# Design review: a minibinder for an Aspergillus Kre9/Knh1-like protein

The binder covers a target loop bearing aromatic and charged side chains, along with a polar helical patch beside it. The target is the yeast cell wall synthesis Kre9/Knh1-like N-terminal domain-containing protein from Aspergillus, which the 68-residue minibinder meets with its second and third helices. Every structure and outcome here comes from computation, not from an assay.

Target sequence: MRFTLACLAALASSAAAYMVNAPMTGDQVPIQAGTIITWSAVDTDQPTFDLWLVNMRHFEPYARQIGQGINRDAQTYRVQGVSGVPPNTGYQFNFVRHGADANEAKERPLAQSGDFTVYGEGTV

Starting binder: NVEDDPNWPPLKQRAKEAMREARESGSPGAILELQRRLREIMKEATPAQREQLRKMYESFIEEYRAAQ

The two are predicted to dock like this:
Amino acid sequence: MRFTLACLAALASSAAAYMVNAPMTGDQVPIQAGTIITWSAVDTDQPTFDLWLVNMRHFEPYARQIGQGINRDAQTYRVQGVSGVPPNTGYQFNFVRHGADANEAKERPLAQSGDFTVYGEGTV
Amino acid sequence: NVEDDPNWPPLKQRAKEAMREARESGSPGAILELQRRLREIMKEATPAQREQLRKMYESFIEEYRAAQ
């Protein structure tokens, strides 16, 4: 149940605040080699957030913190060097409040990217 | 073959029940509880049955998020 008390009017506005603009649904993301996350935000958003890589589409679900204390106002962040991610569809970058645990990161993000694919790092 | 194992119908039913309860709960953490219950069911499943349970989970999650 969503918390909707009037004394928490700021919670009602938070649903529209952070918006992850890239990666987009269907993107192929080279997460070890590097990818760039972009977002928009407003001045009332939390000024920092933690970054999690999640996959709730498949079992066993995946969640891993890959950044913390990222500045809201930077509007871009480079992810690189993340190894050991099982190749699969259904990955998202979740923006979460600073200090969130894995359960909060999976269930109550501030914003999510589109669903993207991580492909396997193989020999050429 | 998954359907040849006599333990499959009860495992399938337990998974369906867990999914139905998650859908009906609507509470924060409903999906986390589903994942916990499915992990326990997976321990009793063969590799072929686990693959079917993964497909069931994937279909459920797609429906669940679309209903949000």

The target loop spans Met56 to Pro61, and the helical patch comprises Asn103, Lys106 and Glu107. Each candidate changes binder residues in the baseline, the best design so far.

## 1. Leu32Tyr

Leu32, on helix 2, rests against target Asn103, Lys106 and Glu107. The Leu32Tyr form is predicted to perform worse than the baseline and is dropped. No reliable binding arrangement emerges; the ring may be too bulky here.

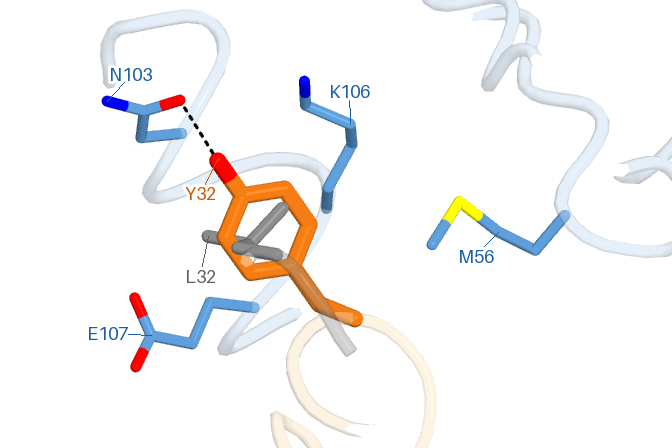
Leu32Tyr, with the old side chain gray, the new one orange, and target Met56, Asn103, Lys106 and Glu107 blue. The close-ups each come from a single predicted structure, whose polar contacts are dashed; the text follows the consensus of the predictions, so the two can differ.

## 2. Ile61Gln + Arg65Met

On helix 3, Ile61 grazes target Met56 and Arg57, while Arg65 just reaches the latter. The computed outcome is a loss of binding, so the baseline stays. The binder's placement becomes uncertain, and neither change can be blamed individually.

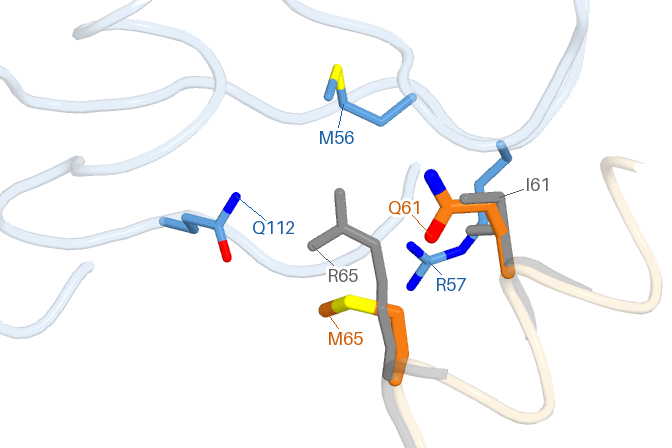
Ile61Gln + Arg65Met laid onto the earlier pose, with target Met56, Arg57 and Gln112.

## 3. Leu32Met + Leu38Val

Leu32 meets the target's helical patch, and Leu38, further along helix 2, leans on target Phe59. Predicted affinity declines, and the pair is discarded. The complex is poorly defined; losing either leucine's shape could loosen the fit.

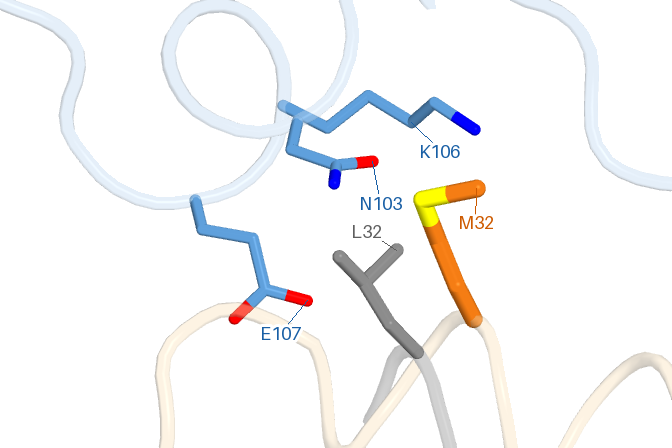
Leu32Met with target Asn103, Lys106 and Glu107.

## 4. Leu32Lys

This candidate puts a positive charge where leucine contacts target Asn103, Lys106 and Glu107. The modelled verdict is destabilizing for binding, so leucine stays. Without a trustworthy pose, one can only suggest that lysine is costly to strip of water here.

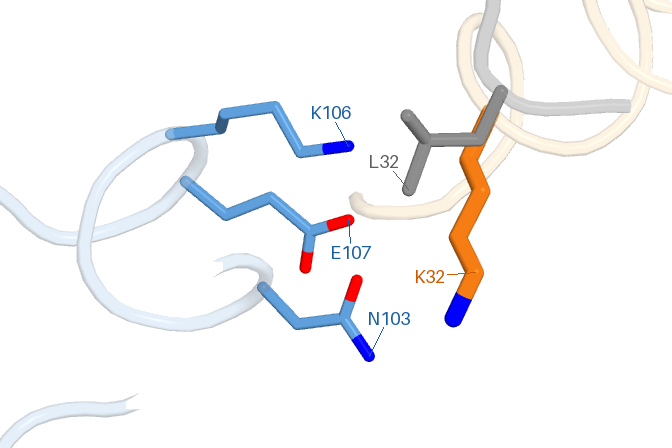
Leu32Lys with target Asn103, Lys106 and Glu107.

## 5. Arg39Val

Arg39, on helix 2, forms a salt bridge with target Glu60. According to the prediction, Arg39Val makes the binder worse at holding the target, and it is rejected. The docking is uncertain, but valine cannot pair with a charge, which plausibly explains the loss.

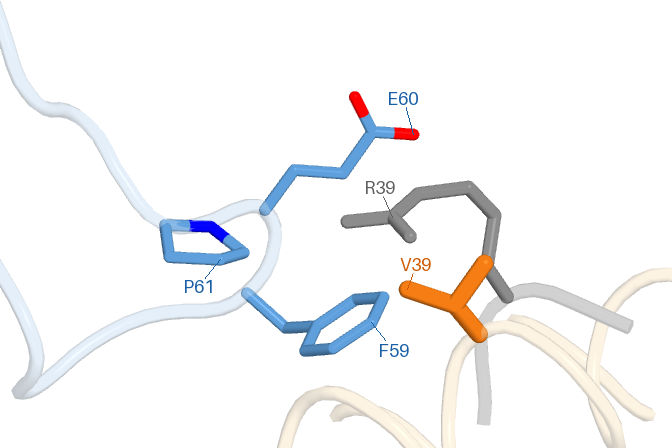
Arg39Val with target Phe59, Glu60 and Pro61.

## 6. Arg65Phe

Arg65, near the binder's C-terminus, brushes target Arg57. Set against the baseline, the Arg65Phe variant is a weaker predicted binder and is not kept. It has no dependable placement, and the faint original contact does not explain the decline.

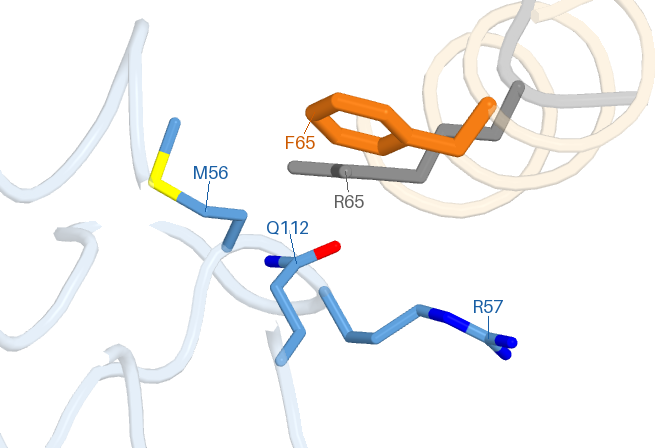
Arg65Phe with target Met56, Arg57 and Gln112.

## 7. Pro28Ala

Pro28, in the loop before helix 2, makes no consistent target contact. The Pro28Ala form is predicted to perform on a par with the baseline, which stands. Ala28 skims target Glu107 and Arg108, and the backbone of binder Gly29 gains a hydrogen bond to that glutamate, apparently with little net benefit.

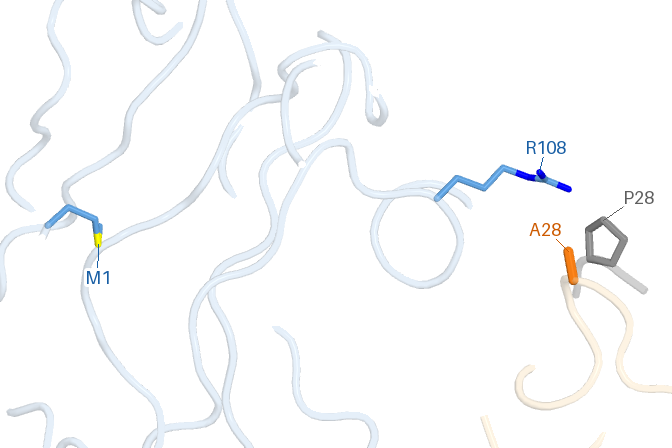
Pro28Ala with target Met1 and Arg108.

## 8. Glu58Asn

Glu58, on helix 3, lies against target His58 and hydrogen-bonds to it. The outcome of Glu58Asn is a large predicted loss of binding, so glutamate stays. The binder cannot be placed reliably; asparagine may present its polar groups in an unsuitable geometry for the histidine.

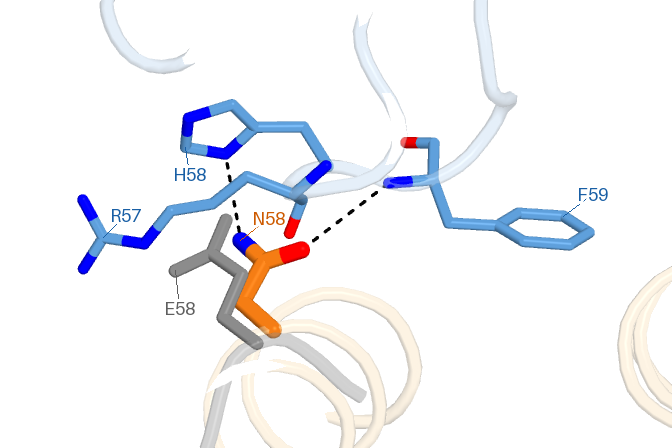
Glu58Asn with target Arg57, His58 and Phe59.

## 9. Gln35Met

Gln35, on helix 2, sits against target Phe59 and Pro61. Computed affinity with methionine shows no real departure from the baseline, which is retained. Met35 keeps both contacts and adds target Met56, suggesting that touching more surface is not enough.

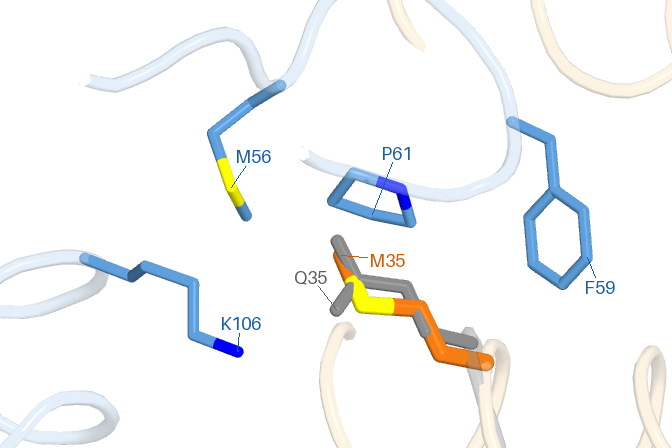
Gln35Met with target Met56, Phe59, Pro61 and Lys106.

## 10. Gln35Glu

The glutamine against target Phe59 and Pro61 becomes a similarly shaped acid. The predicted verdict is strongly stabilizing for binding, and this candidate becomes the baseline. Glu35 preserves the packing and gains a salt bridge to target Lys106, which probably outweighs repulsion from nearby target Glu60. Elsewhere, binder Arg65 takes over from binder Tyr57 in packing against target Arg57.

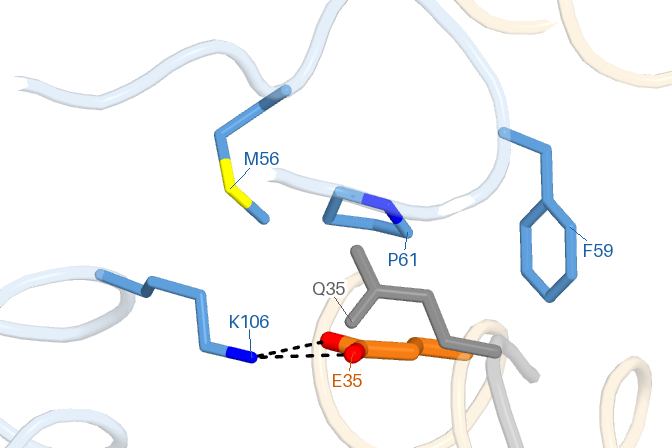
Gln35Glu with target Met56, Phe59, Pro61 and Lys106.

## 11. Glu35Gln + Arg65Lys

Glu35 pairs with target Lys106, while Arg65 now pairs with target Asp115 and lies against the like-charged target Arg57. The prediction makes this binder worse at holding the target, so the baseline stands. Gln35 retains its packing, Lys65 merely grazes target Gln92, and both salt bridges disappear. Candidate 10 suggests that the reversion contributes; lysine's share is unknown.

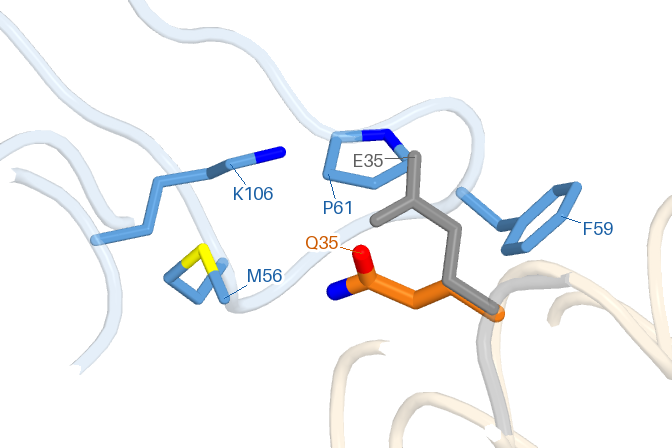
Glu35Gln, the old binder laid onto the new pose, with target Met56, Phe59, Pro61 and Lys106.

## 12. Leu32Lys

This change recurs in the Glu35 background, where Leu32 contacts target Asn103 and Glu107. Set against the baseline, the variant is a much weaker predicted binder and is dropped. Its pose is again unresolved, so a possible charge pairing with target Glu107 seems no substitute for leucine's packing.

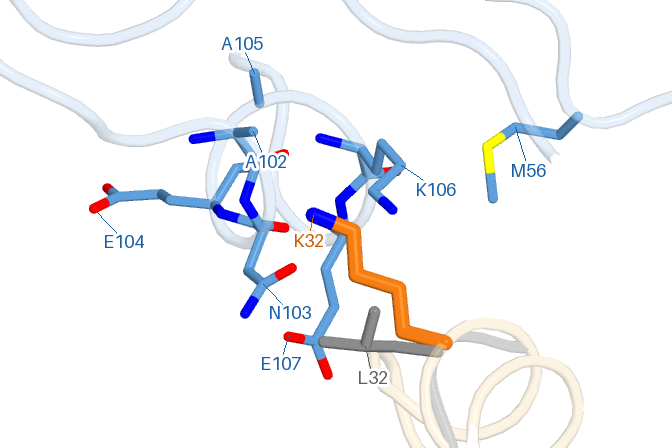
Leu32Lys laid onto the earlier pose, with target Met56 and Ala102 through Glu107.

## 13. Glu35Val

Glu35 contacts target Phe59 and Pro61, with its charge near both target Lys106 and Glu60. The Glu35Val form is predicted to perform better than the baseline and replaces it. Val35 keeps both ring contacts without the salt bridge. A compact nonpolar group probably suits those rings while relieving repulsion from target Glu60.

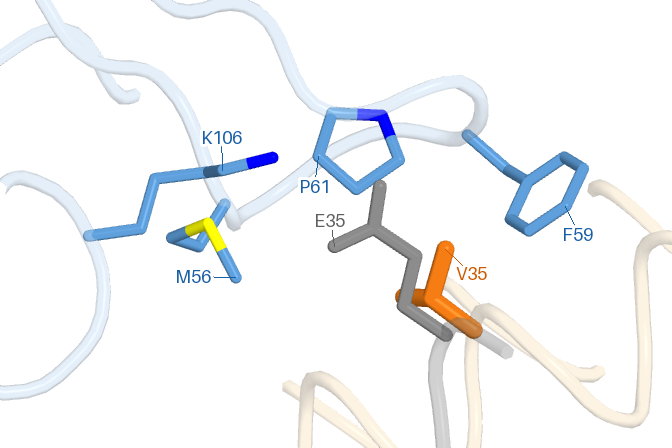
Glu35Val with target Met56, Phe59, Pro61 and Lys106.

## 14. Gly29Ser + Glu58Ser

Gly29, at the start of helix 2, just reaches target Glu107; Glu58 packs and hydrogen-bonds with target His58. The computed outcome is a gain in binding, and both changes enter the baseline. Ser29 hydrogen-bonds to target Glu107, and Ser58 to target His58 and the backbone of target Arg57. Binder Glu62 loses its salt bridge to that arginine. The new bonds may more than compensate, though neither serine can be credited alone.

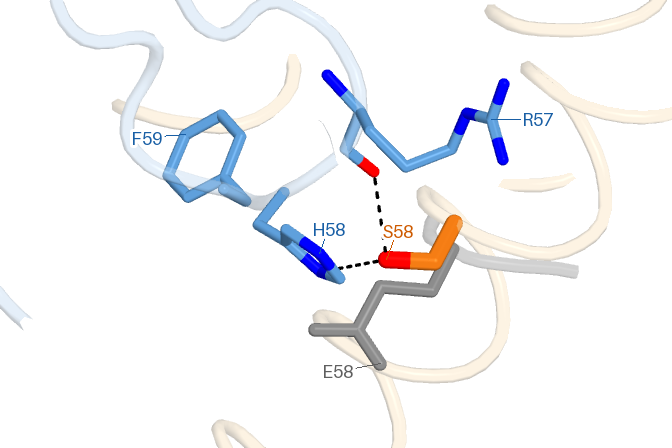
Glu58Ser with target Arg57, His58 and Phe59.

## 15. Val35Arg + Arg37Lys

Val35 rests on target Phe59 and Pro61, whereas Arg37, also on helix 2, has no persistent target contact. Predicted affinity falls sharply, leaving the baseline unchanged. Lys37 stays off the interface. Arg35 keeps the ring contacts and adds packing with target Met56, a hydrogen bond to the target Phe59 backbone and a salt bridge to target Glu107.

Binder Arg39 also gains contacts with target Phe59 and Glu107. However, binder Ser29 loses its hydrogen bond, and Leu32 trades target Asn103 and Lys106 for Pro109. The long arginine may displace helix 2, although it is not tested alone.

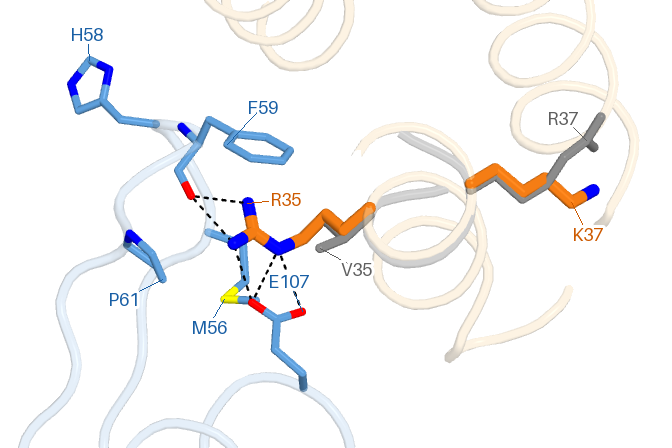
Val35Arg + Arg37Lys, the old binder laid onto the new pose, with target Met56, His58, Phe59, Pro61 and Glu107.

## 16. Leu32Glu + Arg65Glu

Leu32 covers the target's helical patch, while Arg65 hydrogen-bonds to target Gln92 and pairs with target Asp115. The modelled verdict is strongly destabilizing for binding, and neither change is kept. No credible complex emerges. Repulsion from target Glu107 or Asp115 could contribute, as could lost packing.

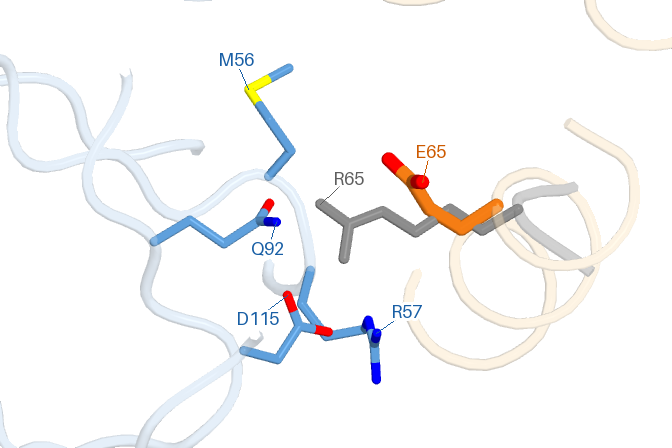
Arg65Glu laid onto the earlier pose, with target Met56, Arg57, Gln92 and Asp115.

## 17. Leu32Asp

A short acid replaces the leucine lying against target Asn103, Lys106 and Glu107. According to the prediction, the binder becomes far worse at holding the target, so the baseline stays. Its placement is uncertain; aspartate probably sacrifices nonpolar contact while bringing negative charge near target Glu107.

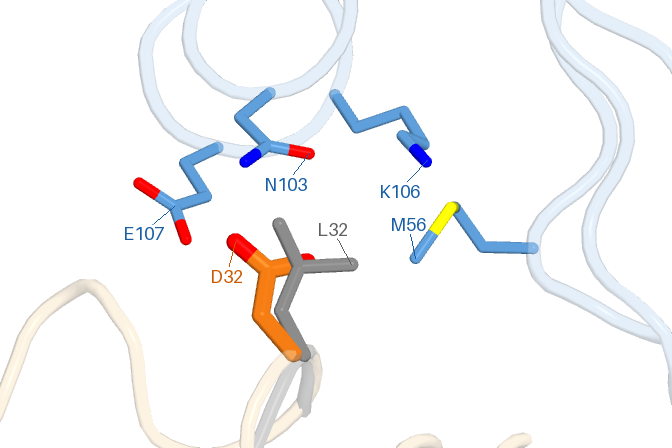
Leu32Asp laid onto the earlier pose, with target Met56, Asn103, Lys106 and Glu107.

## The resulting design

Candidate 14 is the best overall, differing from the start by Gly29Ser + Gln35Val + Glu58Ser. Its predicted binding is far better than the starting binder's, and its interface is modelled with confidence.

Final sequence: NVEDDPNWPPLKQRAKEAMREARESGSPSAILELVRRLREIMKEATPAQREQLRKMYSSFIEEYRAAQ

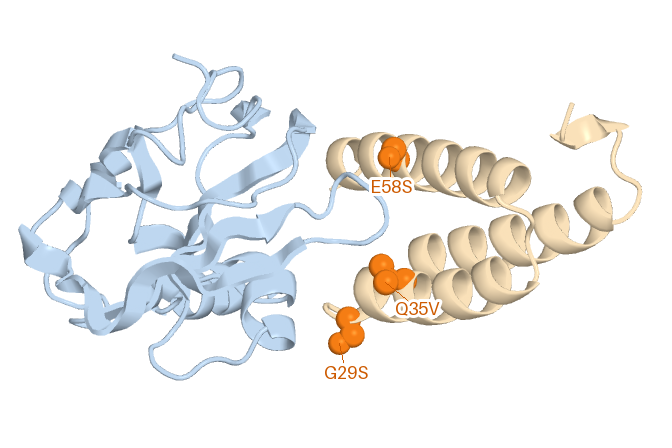
The final complex, with the target pale blue, the binder pale orange and side chains that differ from the start as orange spheres.

## What this target wants

The predictions favor largely nonpolar packing around target Phe59, supplied by binder Val35, Leu38, Met42 and Tyr57, with Arg54 alongside. Tyr57 also hydrogen-bonds to the backbone of target Met56. At binder position 35, compact valine fares best, followed by glutamate, while methionine only matches glutamine. Against the target's helical patch, binder Leu32 is favored over every replacement tried.

The favored polar contacts join binder Arg39 to target Glu60, and binder Arg65 to target Gln92 and Asp115. Serines at binder positions 29 and 58, supported only as a pair, offer small hydrogen-bonding groups to target Glu107 and the Arg57–His58 segment.

The predictions argue against charge or tyrosine at binder position 32, valine at 39, asparagine at 58, phenylalanine at 65 and probably arginine at 35. Extra contacts alone do not ensure better predicted binding, particularly when established ones are lost.